# A nanobody against ribosomal protein uL6

The starting design is a nanobody that rests its CDR loops and part of its framework on loops and strands of large ribosomal subunit protein uL6 from Karelsulcia muelleri.

Target: MSRIGNIPVLIPNNVFVKKQDNIIYINGPLGKLNQKIIGDINIIINNNNIIVKRKHNDKKNRALHGLYRMLIYNMIKGVYNGFKKKLELIGVGFRAKNNSNILDLNIGYSHNIIIKLPKSITLEVKMEKNKNTQIILKSYDKQLLGIVAAKIRSLRKPEPYKGKGIRYINEYVIKKTGKSAK

Starting design: EVQVVESGGGLVQPGGSLRLSCAASGFTSGITISYIGWYRQAPGNQHERVAIIFSGGDAFYPDSVKGRFTISRDNAKNTGYLQMNSLKSEDTAVYYCATGVKRGGTPIGFYWGQGTQVTVSS

This is the structural model for those sequences.
Amino acid sequence: MSRIGNIPVLIPNNVFVKKQDNIIYINGPLGKLNQKIIGDINIIINNNNIIVKRKHNDKKNRALHGLYRMLIYNMIKGVYNGFKKKLELIGVGFRAKNNSNILDLNIGYSHNIIIKLPKSITLEVKMEKNKNTQIILKSYDKQLLGIVAAKIRSLRKPEPYKGKGIRYINEYVIKKTGKSAK
Amino acid sequence: EVQVVESGGGLVQPGGSLRLSCAASGFTSGITISYIGWYRQAPGNQHERVAIIFSGGDAFYPDSVKGRFTISRDNAKNTGYLQMNSLKSEDTAVYYCATGVKRGGTPIGFYWGQGTQVTVSS
């Protein structure tokens, strides 16, 4: 079904990939990742690319085929180029500090919130005059990056009327008046 | 303006050894080395990666040099090394050191030098 799953995944010349015991190992400039392969999925690694093949054409194997192709693609892109997530603080007096990869948040509660980030996550805080404070998270690990960003956002989700809280950059905020927001 | 200088090449007899060095300089604040890779090119051939080492210390080699070449790095000196043992005539090439750099979690680029000639002949 999906033709995207049949397209080879290119391996940059500064990325190394191997398969051992049904585990794919990927090393790159920004880090290393691995992924266990489950099911009747065959991974073919040559010097320049990775081809993900399924042995059977049933619904389960078509789903696994697409999943593993996307995971491997993201693993390579992550260790090669990296991913980022940007959050912004909306609210008077809201601020953040980066203390050696420990995020210190003042977001309107009686005490500040301290979060120690995994060391695979790089934290940057941007505070500029007349702009909302931004929390920038970077990692070679896309899945972990998403989990950490979502957890930070969950500490104070945007409110319906004024959008006060922590939101992803360009996040839609559903408003009760029925107006769309970007 | 990161700069890379390769050194340590020369003329050696088959079975001999050489140690190549890759010195990187010109780093500004917050920039670190993400990997060091050694590549070689013989006349009329394409570039071949002969070793790569990542910032975590993991090193990888093609079968053509595995067991004979060893890559290492000294992070304090921003220097990489390629120890080449049991050299063969087919190892004759210009050797280049590619030094990848990053700021935090973001890659910035690659740098390499003029190369160093390795000649293996009896």

Numbering is sequential along each chain. CDR1 and CDR2 gather around target Asn14 and Pro29, framework Tyr39 and Arg49 hydrogen-bond to the backbone of target Asn13, and CDR3 reaches target Leu30, Asn81 and Lys138. Every structure and effect here is computed, not measured.

## CDR3 and CDR2

Problem: The binder gets arginine in place of Lys102, which touches target Leu30, and histidine in place of Gly105, which grazes target Leu30 and Thr122. Might this mutant bind more poorly?

Solution: No; it is predicted to bind better and becomes the running best. Arg102 hydrogen-bonds to the target backbone at Pro29 and Leu30. His105 lies against target Ser120, Ile121 and Lys138 through Tyr140, hydrogen-bonding to Ser120 and Thr122. The added contact may help in this setting, though neither change is isolated.

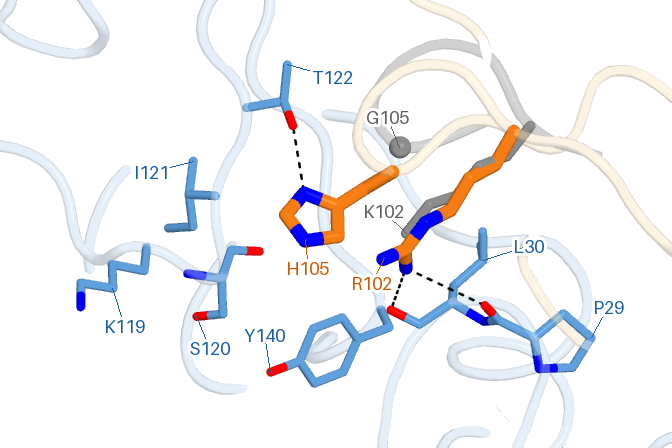
Histidine in place of Gly105 and arginine in place of Lys102 (old gray, new orange), with target Pro29, Leu30 and Thr122 (blue). Dashes in these pictures mark polar contacts in a single prediction; the text follows the consensus of the predictions, so the two can differ.

Problem: After tyrosine in place of Ile52, which touches target Asn14, and glycine in place of Asp58, which salt-bridges to target Lys32, how well does the nanobody bind?

Solution: Far less well, by prediction, so both changes are dropped. No reliable pose emerges; crowding or the missing salt bridge could be responsible.

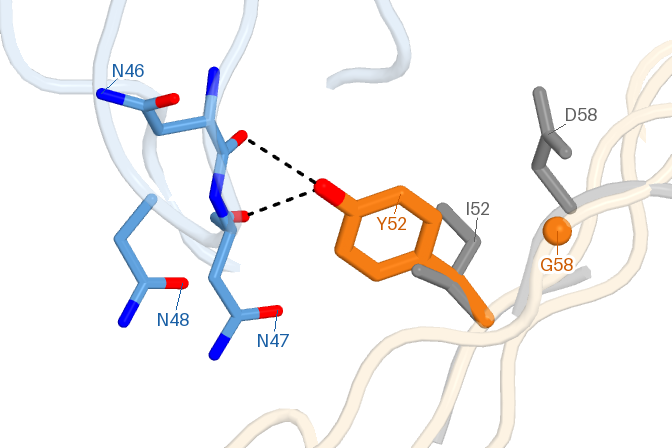
Tyrosine in place of Ile52 and glycine in place of Asp58, with target Asn46 through Asn48 and the old binder overlaid on the new pose.

Problem: Is binding diminished by tyrosine in place of Phe60, leucine in place of Val101 and lysine in place of Arg103? Only Phe60 steadily touches the target, at Phe16 and Asn27.

Solution: No; predicted binding is enhanced, and all three changes stay. Tyr60 keeps the ring's contacts and adds a hydrogen bond to target Asn27, a possible but unproven contributor.

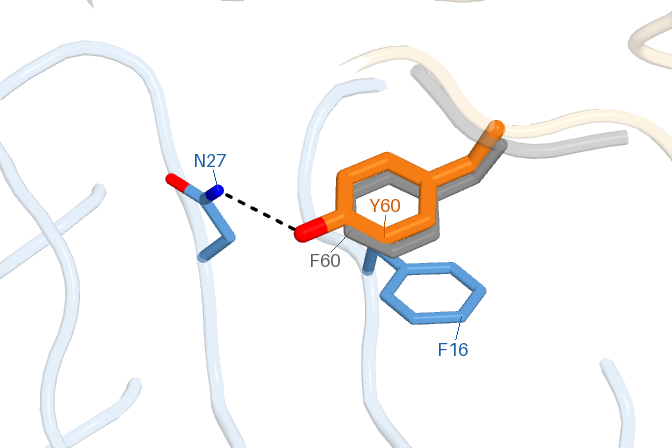
Tyrosine in place of Phe60, with target Phe16 and Asn27.

## Around target Asn14 and Pro29

Problem: Your budget covers only mutants that improve binding. Does serine in place of Tyr35, with tyrosine in place of Thr106, qualify? Tyr35 contacts target Asn14 and Pro29; Thr106 hydrogen-bonds to target Lys138.

Solution: It doesn't; predicted binding falls sharply. Tyr106 keeps its bond, but Ser35 only brushes target Asn14, and binder Arg102 and His105 shift their contacts. Losing the ring at 35 is a plausible cause.

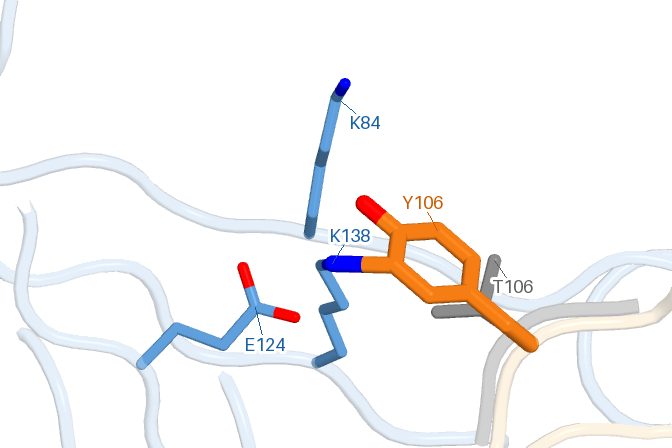
Tyrosine in place of Thr106, with target Lys84, Glu124 and Lys138.

Problem: Might lysine in place of Phe54 and tryptophan in place of Arg102 weaken binding? Phe54 spans target Asn14, Phe16 and Asn27 through Pro29; Arg102 bonds to target Pro29 and Leu30.

Solution: Yes, much poorer binding is expected, and the running best stands. The pose is uncertain, but a charged chain probably substitutes badly for a broadly packed ring, and tryptophan may not fit.

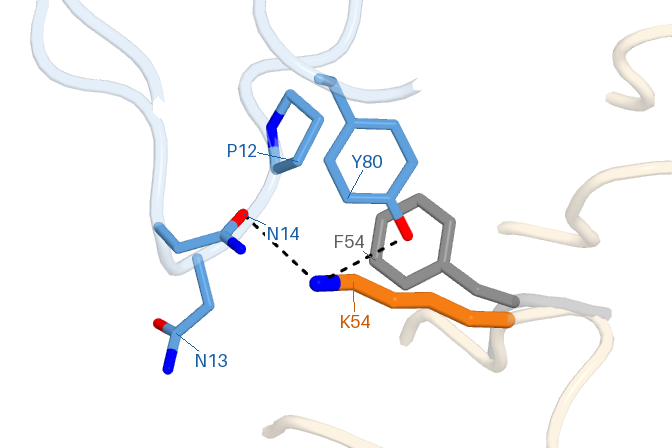
Lysine in place of Phe54, with target Asn13, Asn14 and Tyr80 and the old binder overlaid on the new pose.

## The margins of CDR1 and CDR3

Problem: After proline in place of Thr28, tyrosine in place of Ile31 and lysine in place of Ile108, all at positions without lasting target contact, how does binding fare?

Solution: It is predicted to be slightly better, making this the running best. The new residues also lack lasting contacts, so the gain is unexplained.

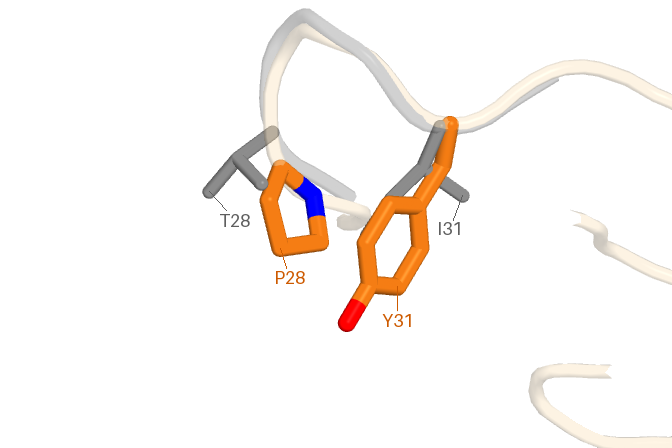
Proline in place of Thr28 and tyrosine in place of Ile31, with no target residue near enough to draw.

## CDR3 against target Leu30 and Thr122

Problem: Is binding diminished by lysine in place of Arg102, phenylalanine in place of His105 and aspartate in place of Phe110? Arg102 bonds to the target backbone, His105 occupies the target's Ser120/Tyr140 patch, and Phe110 touches target Pro29 and Tyr80.

Solution: No, predicted binding is about the same, and the running best stands. Lys102 and Phe105 still pack but lose their positions' hydrogen bonds, while Asp110 bonds to target Asn14. Packing may suffice at 102 and 105.

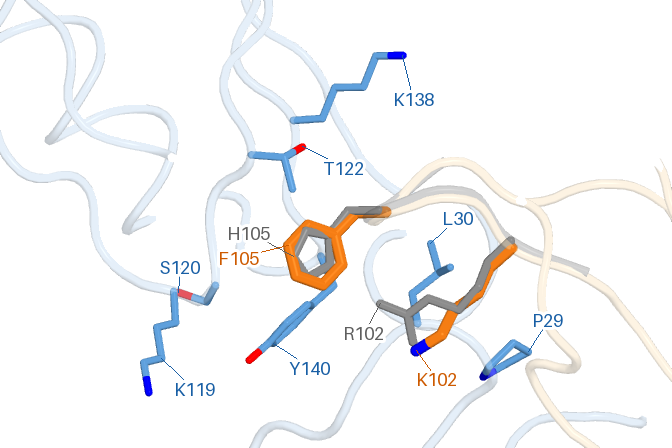
Phenylalanine in place of His105 and lysine in place of Arg102, with target Leu30, Thr122 and Tyr140.

Problem: Only improvements get funded. Does lysine in place of Arg102, with arginine in place of Lys103 and glycine in place of His105, qualify? Arg102 holds target Pro29 and Leu30, His105 covers its patch, and Lys103 has no steady partner.

Solution: It doesn't; predicted binding is flat. Lys102 loses the backbone bonds and Gly105 scarcely reaches the target, but binder Gly104 gains a backbone bond to target Thr122, perhaps compensating. Arg102 and His105 thus seem dispensable here, despite their earlier benefit.

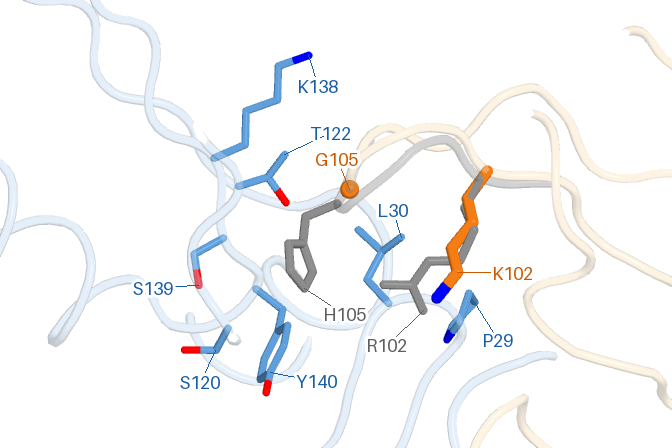
Glycine in place of His105 and lysine in place of Arg102, with target Leu30 and Thr122.

Problem: Might isoleucine in place of Ser34, asparagine in place of His105 and tryptophan in place of Pro107 impair binding? Ser34 touches target Pro29, His105 its patch, and Pro107 target Leu30 and Asn81.

Solution: Yes, far poorer binding is expected, with no dependable pose, and nothing is kept. Positions 34 and 107 may lack room for larger side chains.

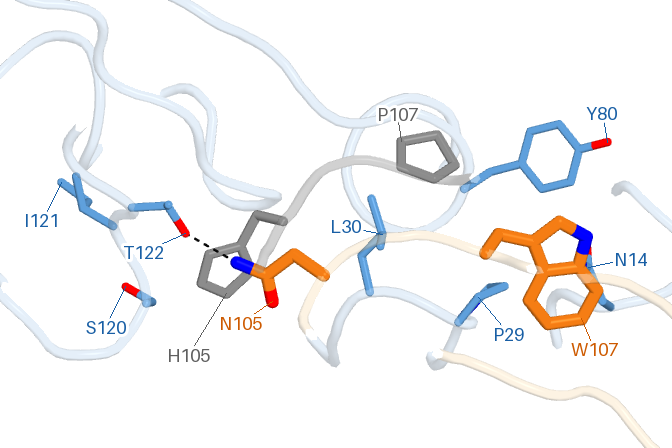
Asparagine in place of His105 and tryptophan in place of Pro107, with target Leu30, Tyr80 and Thr122.

## Across the binding face

Problem: After histidine in place of Tyr35, methionine in place of Tyr60 and tryptophan in place of Pro107, how well does the mutant bind? The old residues touch target Asn14/Pro29, Phe16/Asn27 and Leu30/Asn81, respectively.

Solution: Much less well, by prediction, so it is discarded. Its placement is unreliable. Tryptophan at 107 is again a suspect, though so is losing either tyrosine.

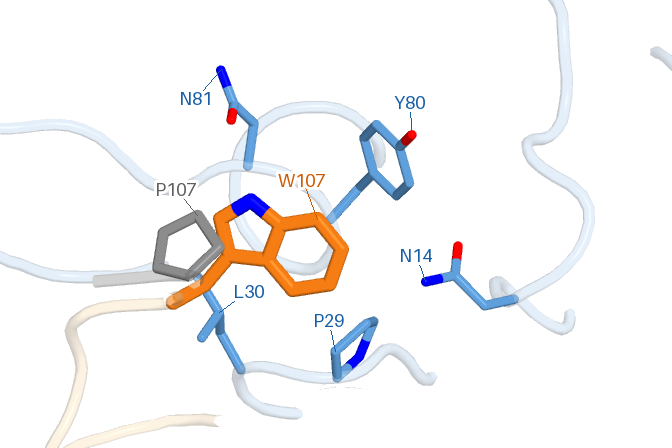
Tryptophan in place of Pro107, with target Leu30, Tyr80 and Asn81.

Problem: Is binding diminished by glutamate in place of Asp58, which bonds to target Asn27 and Lys32, and tryptophan in place of His105, which bonds to target Thr122?

Solution: Yes, predicted binding is diminished, and neither change stays. Glu58 keeps both partners; Trp105 covers the patch and bonds to the backbone of target Ser120 instead. Since other mutants tolerate losing histidine's bonds, extra length or bulk seems the likelier cause.

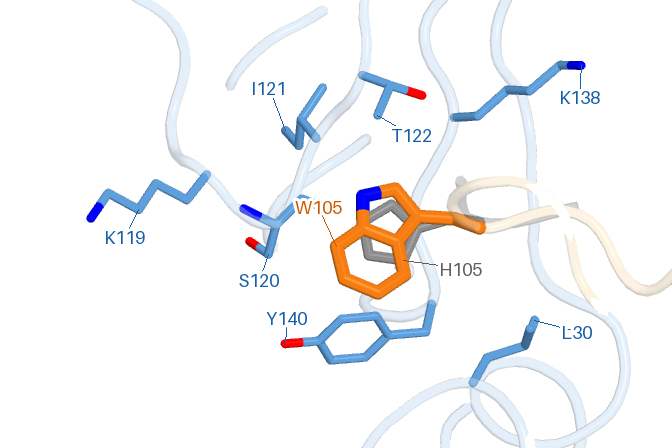
Tryptophan in place of His105, with target Ser120, Thr122 and Tyr140.

Problem: You can afford only improvements. Does threonine in place of Phe54, with leucine in place of both Tyr60 and His105, qualify? Phe54 and Tyr60 share target Phe16 and Asn27; His105 covers its patch.

Solution: It doesn't; computed binding drops steeply, leaving no trustworthy pose. Because position 105 tolerates even glycine, the lost CDR2 rings are the stronger suspects.

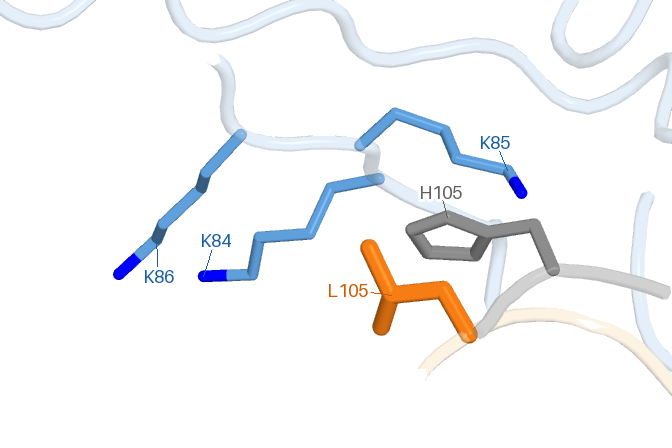
Leucine in place of His105, with target Lys84 through Lys86 and the old binder overlaid on the new pose.

Problem: Might phenylalanine in place of Tyr60, lysine in place of Arg102 and phenylalanine in place of His105 weaken binding? The old residues hydrogen-bond to target Asn27, Pro29/Leu30 and Thr122, respectively.

Solution: No; similar binding is expected, and the running best stands. Those bonds vanish while packing persists, suggesting that they contribute little.

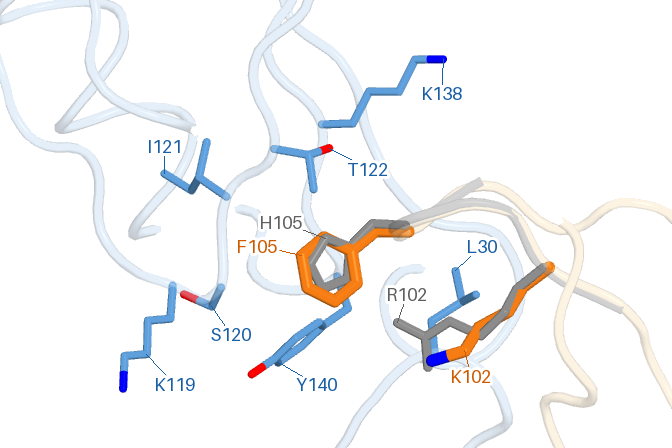
Phenylalanine in place of His105 and lysine in place of Arg102, with target Leu30, Ile121 and Tyr140.

Problem: After isoleucine in place of Thr32, lysine in place of Arg102 and phenylalanine in place of His105, how does binding fare? Thr32 has no steady partner; the others contact target Pro29/Leu30 and the Ser120/Tyr140 patch.

Solution: About as well as before, by prediction, so nothing is adopted. Ile32 finds no partner, Lys102 keeps the bond to target Pro29, and Phe105 covers the patch, apparently an adequate substitute.

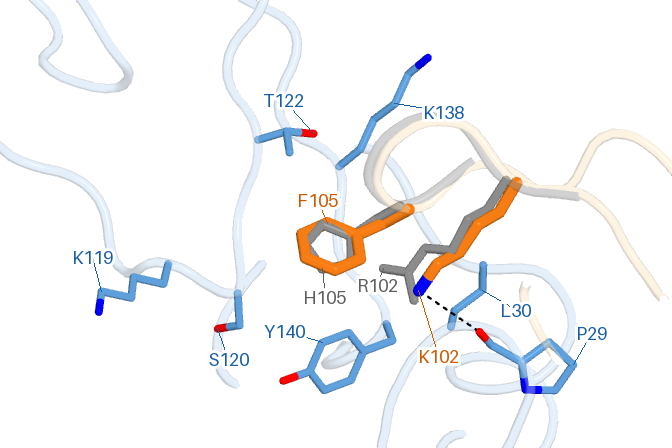
Phenylalanine in place of His105 and lysine in place of Arg102, with target Pro29, Ser120 and Lys138.

Problem: With funds only for improvements, does glutamine in place of Tyr35, with tryptophan in place of Phe110, qualify? Tyr35 touches target Asn14 and Pro29; Phe110 touches target Pro29 and Tyr80.

Solution: It doesn't; predicted binding goes down. Gln35 retains only target Pro29, and Trp110 shifts to target Asn13 and Asn14. Binder Phe54 also loses target Asn14 and Pro29, suggesting that the aromatic cluster is disturbed.

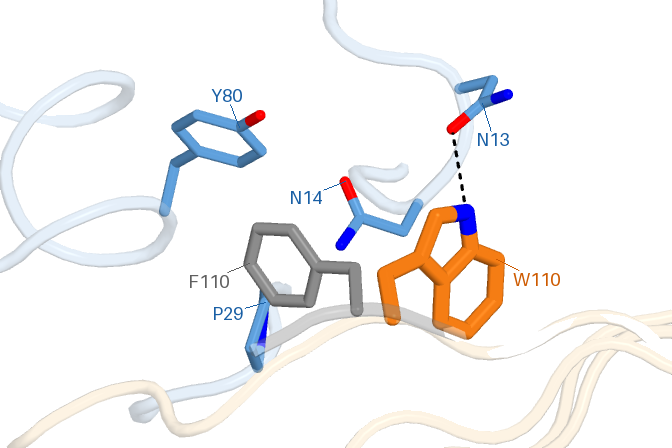
Tryptophan in place of Phe110, with target Asn13, Asn14, Pro29 and Tyr80.

## The whole interface

The overall best carries Pro28, Tyr31, Tyr60, Leu101, Arg102, Lys103, His105 and Lys108, and is predicted to bind far better than the start, in a confidently modelled pose.

Final design: EVQVVESGGGLVQPGGSLRLSCAASGFPSGYTISYIGWYRQAPGNQHERVAIIFSGGDAYYPDSVKGRFTISRDNAKNTGYLQMNSLKSEDTAVYYCATGLRKGHTPKGFYWGQGTQVTVSS

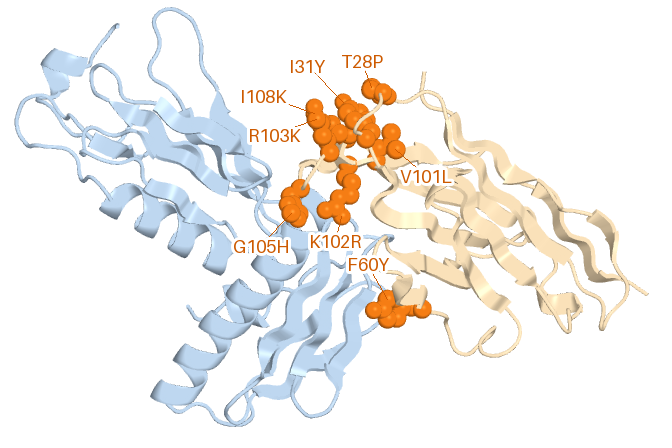
The final complex, with the target pale blue, the binder pale orange and changed side chains as orange spheres.

The predictions favor aromatic rings at binder positions 35, 54 and 60, covering target Asn14, Phe16, Asn27 and Pro29. They also favor keeping compact Ser34 and Pro107, aliphatic Ile52, and acidic Asp58 opposite target Lys32. Binder position 102 accepts arginine or lysine, and 105 accepts histidine, phenylalanine or glycine.

Because every mutant combines changes, these preferences are inferences. Within that limit, the predictions favor preserving packing over individual hydrogen bonds, and they disfavor stripping the central rings or putting tryptophan at binder positions 102, 105, 107 or 110.